Student: The target is 2-phospho-L-lactate guanylyltransferase: MSVLLIPIAPLGRTKTRLRGCFSNEQLKELTVAMFKDLCNKLLNVNCFKEKIVYCNDKLILQLAEDFGLIGIKEVLTQPRKSFDDVIKDLNTIAIKKYNAEQTIFTFLDIILISAKNFNEINSLVKKNQLIICPAINSAGVSILGRNPPDIISTFFSHPKIPSLVALLNNAKEKGIDKIAIYDSFRASFDIDIKQDLVLAYEYLKIFNLTDTLTFRFLKQNLKLTLQKINANNNREFSFALKEED

The starting minibinder is: FDKKELEGKRIYALVRIDGNLYFVFVDKSNPDPEEADMIILKLEKNPNGERELVEISREEFEEVLRLLRSQ

Predicted starting complex, target first:
């Protein structure tokens, strides 16, 4: 059976590109909202052997336990671990303690992902060696499934090459030929910069996710919207203040 | 190392120091453990090429605890 793995960055160091929109305290609140929404969603996902949260933050770990997830503390060091080391260490727990036959990584900023998406990804990882969901707003990977869990190393921390490209190149070099690309907008939509966040607010409405904690946080606290700079150019945008109701 | 000592334990934390990976185990029912409640083991590659959890030195134990306390 597959193990779902959820690494979470330290709350004081996450989403630095969003600090122009939110205070550090608001970014912590957003992270907690996104995590609770993920936990609520995972209550309806029963296809995984275990669901493991890996982070430094005591509040997140307690919430994980409250929702029936496994919380494991990440101990921060100097120098800090690379993200690939974080992924490797969490994957090692899944193999050694939980006897994972497959592992699936997901991240907090994939806020549109559904229970149906998780079930489909789990079905694919049983039939393939590698499952990749490309991240639509970065050149990264929003979902990574491996079968067996140690079939390939990751390259999230590659200094020159986008992680998606580095992963695919390494898979080809290792002769991995059962690769499934998971084609879902909801699983591909990630949040990295202010534009993504403004769009996320609109997509939460479009997908009928207005009863989520993330939507309520954005409705209350996100004061920006997108406007075209030039009516004749659909590719150039600026930020404007939202009109209050 | 007696694997029976891990019965009723959960992984509380994972610590990486200089390429060494340490597993911190506590009682499953203990949400906020103190150092006396911990079993700390290191993942090592044995001569057969398999990775196994092994006992650690007192110096290693104290270093892992120092890092846990600094969090």
């Amino acid at each position: 059976m597959s193990v779902l793995l959820i690494p979470i960055a330290p709350l004081g160091r996450t989403k630095t590109r969003l600090r122009g929109c939110f205070s550090n305290e608001q970014l912590k609140e957003l992270t907690v909202a996104m995590f609770k929404d993920l936990c609520n969603k995972l209550l309806n996902v029963n296809c995984f052997k275990e669901k493991i949260v890996y982070c430094n933050d005591k509040l997140i770990l307690q919430l994980a336990e409250d929702f029936g997830l496994i919380g494991i503390k990440e101990v921060l060091t100097q120098p800090r671990k690379s993200f690939d080391d974080v992924i490797k260490d969490l994957n090692t727990i899944a193999i050694k303690k939980y006897n994972a036959e497959q592992t699936i990584f997901t991240f907090l900023d994939i806020i549109l992902i559904s229970a149906k998406n998780f079930n489909e990804i789990n079905s694919l990882v049983k039939k393939n060696q590698l499952i990749i969901c490309p991240a639509i707003n970065s050149a990264g990977v929003s979902i990574l499934g491996r079968n067996p869990p140690d079939i390939i190393s990751t390259f999230f921390s590659h200094p020159k090459i986008p992680s998606l490209v580095a992963l695919l190149n390494n898979a080809k070099e290792k002769g991995i030929d059962k690769i499934a690309i998971y084609d879902s907008f909801r699983a591909s939509f990630d949040i990295d910069i202010k534009q993504d966040l403004v769009l996320a607010y609109e997509y939460l409405k479009i997908f009928n996710l207005t009863d989520t904690l993330t939507f309520r946080f954005l409705k209350q606290n996100l004061k920006l919207t997108l406007q075209k700079i030039n009516a004749n150019n659909n590719r150039e945008f600026s930020f404007a203040l939202k009109e209050e109701d | 190392f007696d694997k029976k000592e891990l019965e009723g334990k959960r992984i509380y934390a994972l610590v990486r120091i200089d390429g060494n990976l340490y597993f911190v185990f506590v009682d499953k029912s203990n949400p906020d453990p103190e150092e006396a409640d911990m079993i700390i083991l290191k993942l090592e590659k044995n001569p057969n090429g398999e990775r196994e959890l092994v006992e650690i030195s007192r110096e290693e134990f104290e270093e892992v605890l120092r890092l846990l306390r600094s969090q």

Tutor: All structures and changes in binding here come from computation, not measurement.

Student: What does R16K do to the binder?

Tutor: Predicted affinity falls sharply. R16, on the first strand, forms a salt bridge with target D89 and touches target K81; with lysine, no reliable complex emerges. The charge is unchanged, so arginine's reach and broad hydrogen-bonding tip probably matter.

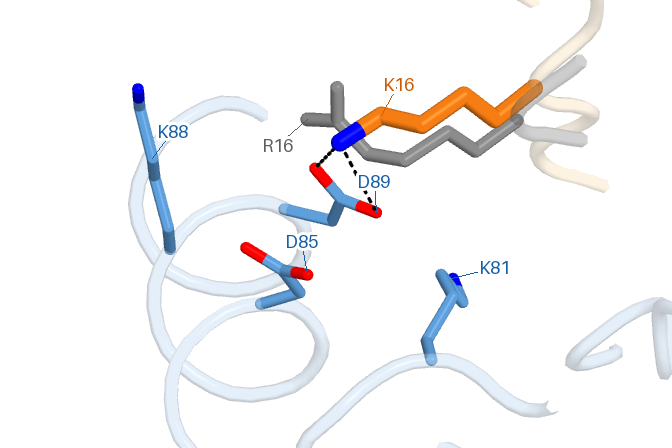
R16K near target K81, D85, K88 and D89, with the old side chain gray, the new one orange and target residues blue. Dashes in these pictures mark polar contacts in a single prediction; a bond that most other predictions lack is treated as absent in the text.

Student: And Y12F+A36E on the starting design?

Tutor: Predicted affinity rises, making this the template, the design that further mutations build on. Position 12 keeps its backbone hydrogen bond to target K73, which needs no tyrosine hydroxyl, while loop position 36 has no lasting target contact before or after. The contacts don't explain the gain, and neither mutation can be credited alone.

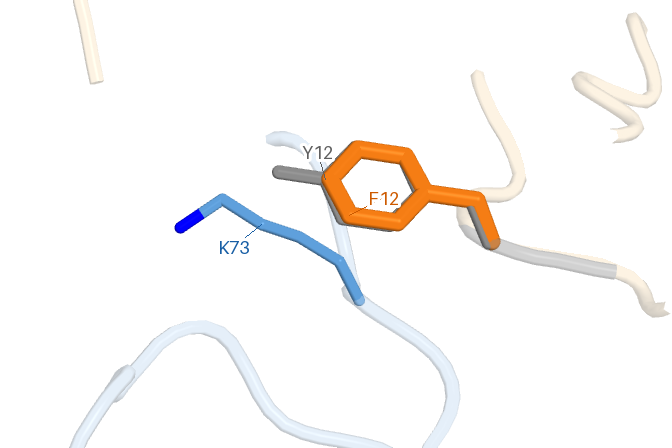
Y12F beside target K73.

Student: How about A13E, next along the strand?

Tutor: It brings a large fall in predicted affinity. A13 rests against target K73, and although glutamate might seem a good partner for lysine, the variant has no dependable placement. There may be too little room where the two backbones pair.

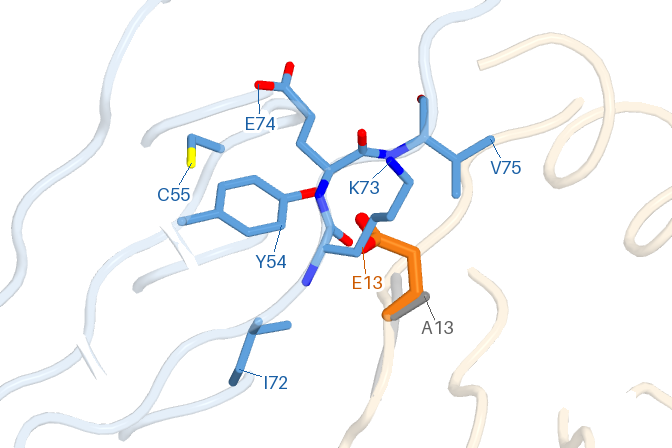
A13E overlaid on the template's pose, near target Y54, K73 and E74.

Student: What happens with A13Q+L21R?

Tutor: Predicted affinity falls steeply, and the binding mode becomes uncertain. L21, on the binder's second strand, lies against target D89 and T92. Arginine may fit poorly there despite the nearby acid, or glutamine may crowd target K73; this step cannot separate them.

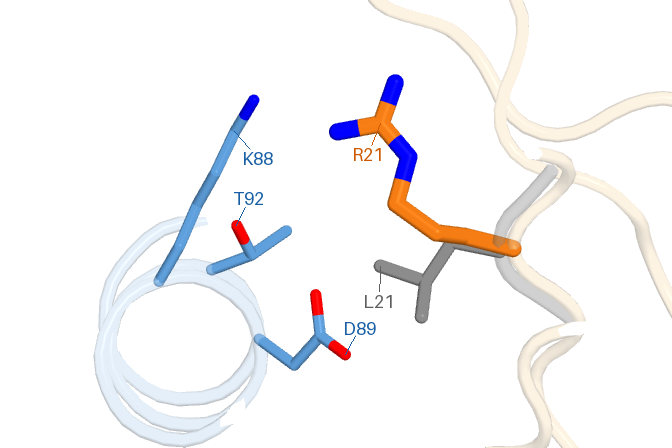
L21R overlaid on the template's pose, with target K88, D89 and T92.

Student: And L67V+Q71Y?

Tutor: Predicted affinity falls a long way. The binder's helical L67 only grazes target V75, L76 and T77, whereas its terminal Q71 hydrogen-bonds to target N56 and the L76 backbone. No convincing complex remains, and either mutation could be responsible.

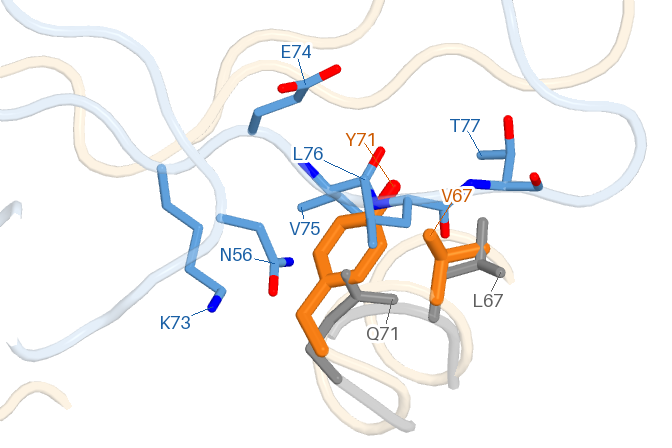
L67V+Q71Y placed on the template's pose, near target N56, V75, L76 and T77.

Student: What about Q71Y alone?

Tutor: That is enough for a large fall in predicted affinity. Besides making hydrogen bonds, Q71 nestles against target K73, V75 and L76. A bulky ring probably cannot reproduce the slim amide's fit, though the variant's position is too uncertain to show this.

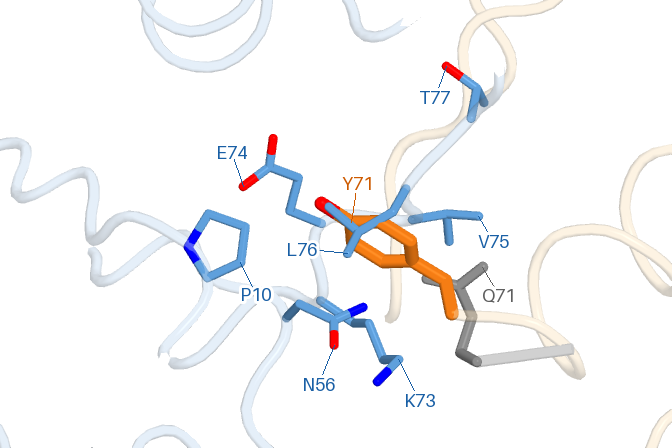
Q71Y placed on the template's pose, among target N56, K73, V75 and L76.

Student: And L67G by itself?

Tutor: Here too predicted affinity falls heavily, with no trustworthy bound structure. Leucine's faint contact with target V75 to T77 hardly explains that. Glycine may instead loosen the helix leading to binder Q71, or weaken the binder's own packing.

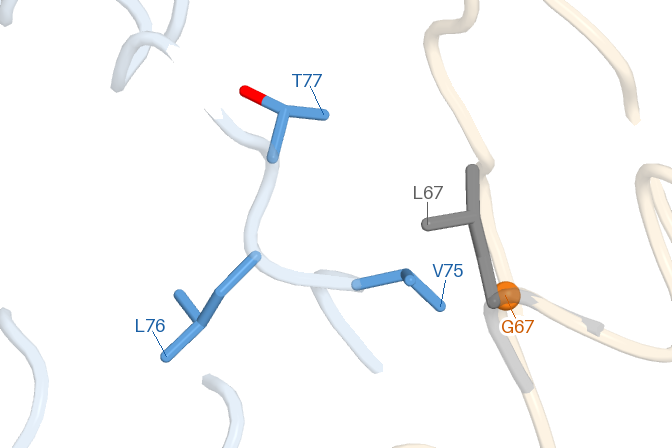
L67G beside target V75, L76 and T77.

Student: Where does K9Y+A13G lead?

Tutor: To a steep fall in predicted affinity. In the template, K9 has a backbone hydrogen bond with target K97 and A13 touches target K73; the variant finds no clear seat. Glycine removes a methyl group and could make the strand too flexible, but K9Y may contribute.

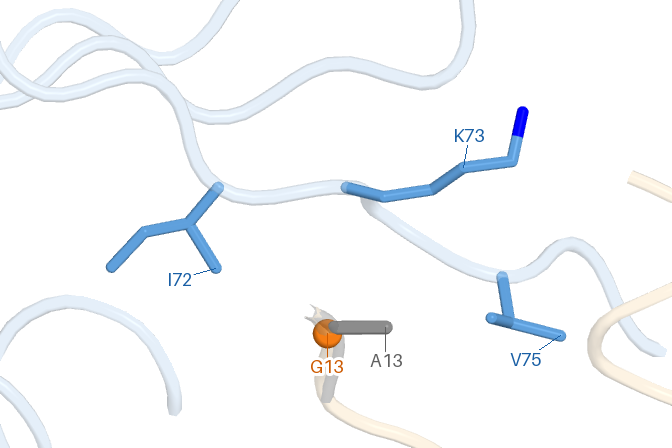
A13G superimposed on the template's pose, with target I72, K73 and V75.

Student: What does K3Q do?

Tutor: Predicted affinity rises, and K3Q joins Y12F+A36E in the template. This loop position makes no persistent target contact with either side chain. The binder loses a positive charge, but the contacts offer no explanation.

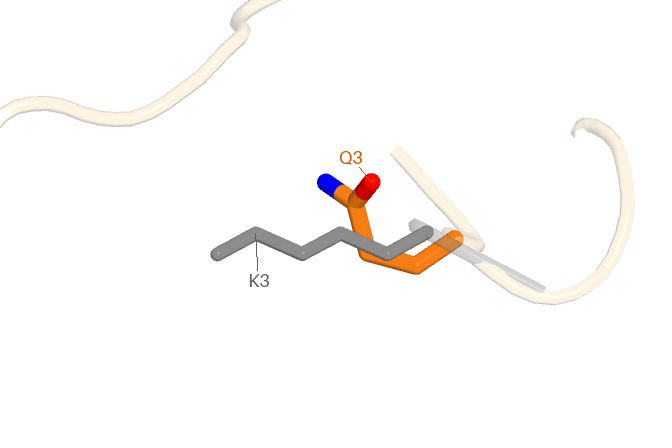
K3Q, with no target residue near enough to draw.

Student: How does L21F+R51T fare?

Tutor: Its predicted affinity falls far below the template's, and its placement is unresolved. R51, on the binder's fourth strand, hydrogen-bonds to target T92 and has a backbone hydrogen bond with target K96. Threonine may lack the reach for T92, or a ring at 21 may crowd target D89 and T92.

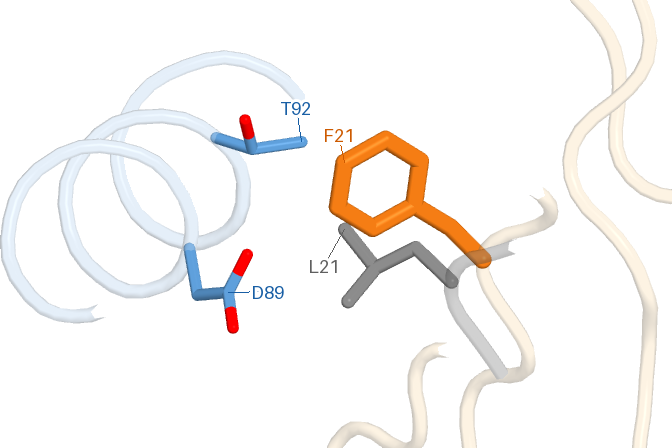
L21F beside target D89 and T92.

Student: And L53F?

Tutor: This step gives a rise in predicted affinity and enters the template. Leucine at this fourth-strand position has no consistent target contact, but phenylalanine reaches target K96. The larger ring plausibly covers the lysine's hydrocarbon stem, extending the interface.

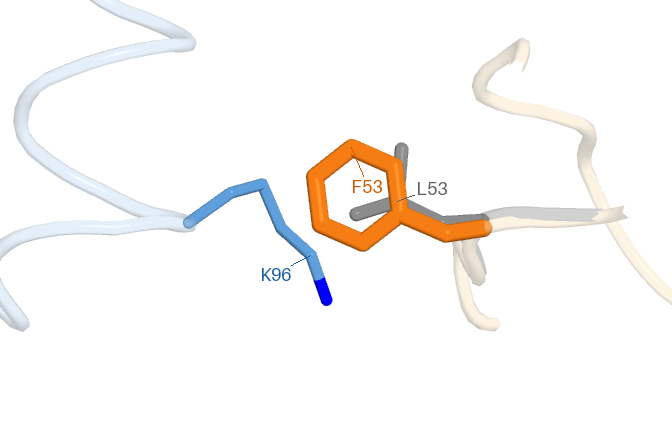
L53F beside target K96.

Student: What comes of R16V?

Tutor: Predicted affinity falls sharply. The salt bridge to target D89 disappears, and valine merely brushes target T77, K81 and D89. Other contacts go too: binder I11 with target I93, binder L21 with target D89, and binder L14's backbone hydrogen bond with target V75. Together with the lysine result, this suggests that arginine specifically anchors the strand.

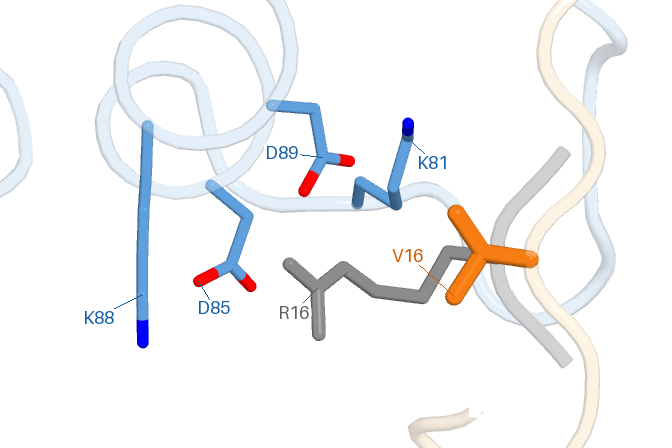
R16V near target K81, D85, K88 and D89.

Student: What about A13F+V15M?

Tutor: A large fall in predicted affinity follows. Binder A13 and V15 sit against target K73 and V75 respectively, and with both enlarged the complex is no longer well defined. The added bulk may hold the strands apart, though neither mutation is isolated.

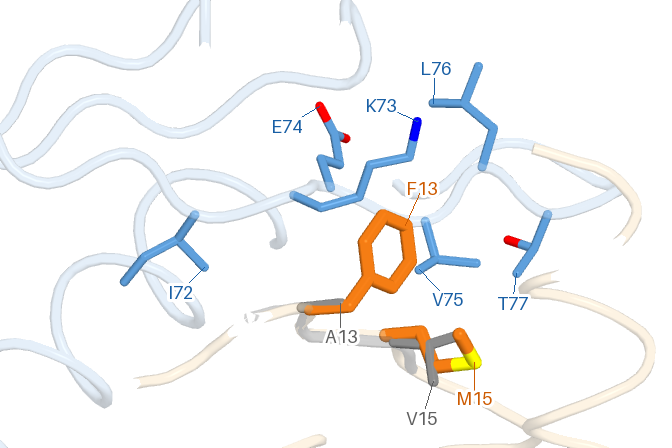
A13F+V15M overlaid on the template's pose, along target I72 to T77.

Student: And A13Q+F23L?

Tutor: Again predicted affinity falls greatly, leaving no credible arrangement. F23, on the binder's second strand, makes a hydrophobic contact with target I93 that leucine might weaken. But A13Q appears in an earlier large loss too, so the cost of F23L itself is unknown.

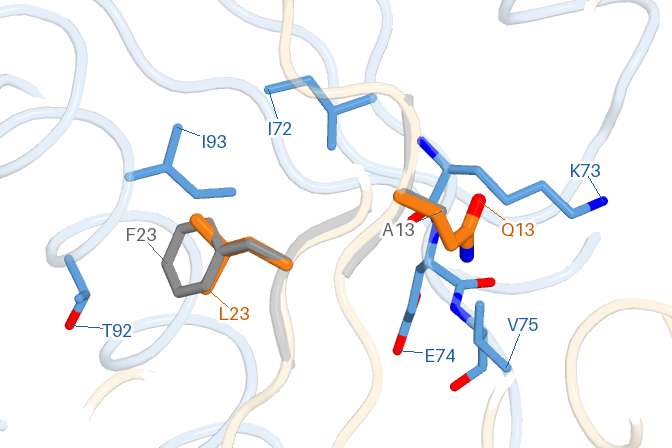
A13Q+F23L placed on the template's pose, near target K73 and I93.

Student: What does R51F+L67N do?

Tutor: Predicted affinity falls steeply. The template has R51's backbone hydrogen bond with target K96 and L67's light contact with target V75 to T77, while the variant cannot be placed reliably. Asparagine, like glycine, suits a helix less well than leucine, but losing the arginine could also matter.

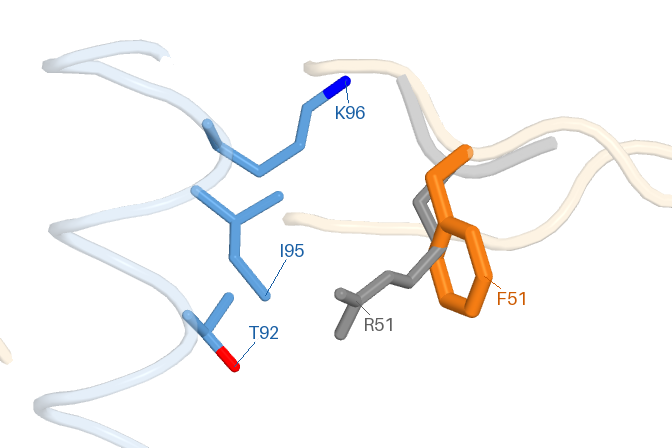
R51F superimposed on the template's pose, with target T92, I95 and K96.

Student: Which design comes out best?

Tutor: The one carrying K3Q+Y12F+A36E+L53F, with a confidently modelled interface and predicted affinity far above the start: FDQKELEGKRIFALVRIDGNLYFVFVDKSNPDPEEEDMIILKLEKNPNGEREFVEISREEFEEVLRLLRSQ

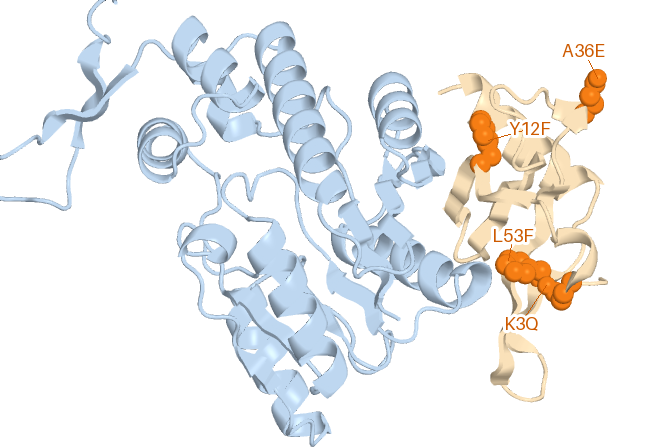
The final complex, with the target pale blue, the binder pale orange and the side chains of K3Q+Y12F+A36E+L53F as orange spheres.

Student: So what does this target want from a binder?

Tutor: The predictions favor a strand paired with the target's own, through backbone hydrogen bonds from binder F12 and L14 to target K73, and from L14 to target V75. Alanine at 13 and valine at 15 appear to fit that close approach. Around it sit hydrophobic side chains: binder I11, L14 and F23 cover target I93, L21 meets target D89 and T92, and L43 and an aromatic ring at 53 lie against target K96.

They also favor two polar anchors, arginine at 16 for target D89 and glutamine at 71 for target N56 and the L76 backbone, with leucine kept at 67 despite its faint contact. They argue against lysine or valine at 16, glutamate at 13, glycine at 67 and tyrosine at 71. Other replacements at 13 and 67, and those at 9, 15, 21, 23 and 51, appear only in pairs that lose predicted affinity, so the case against each is less certain. The predicted gains all preserve the central contacts, and the clearest adds a new one beside them.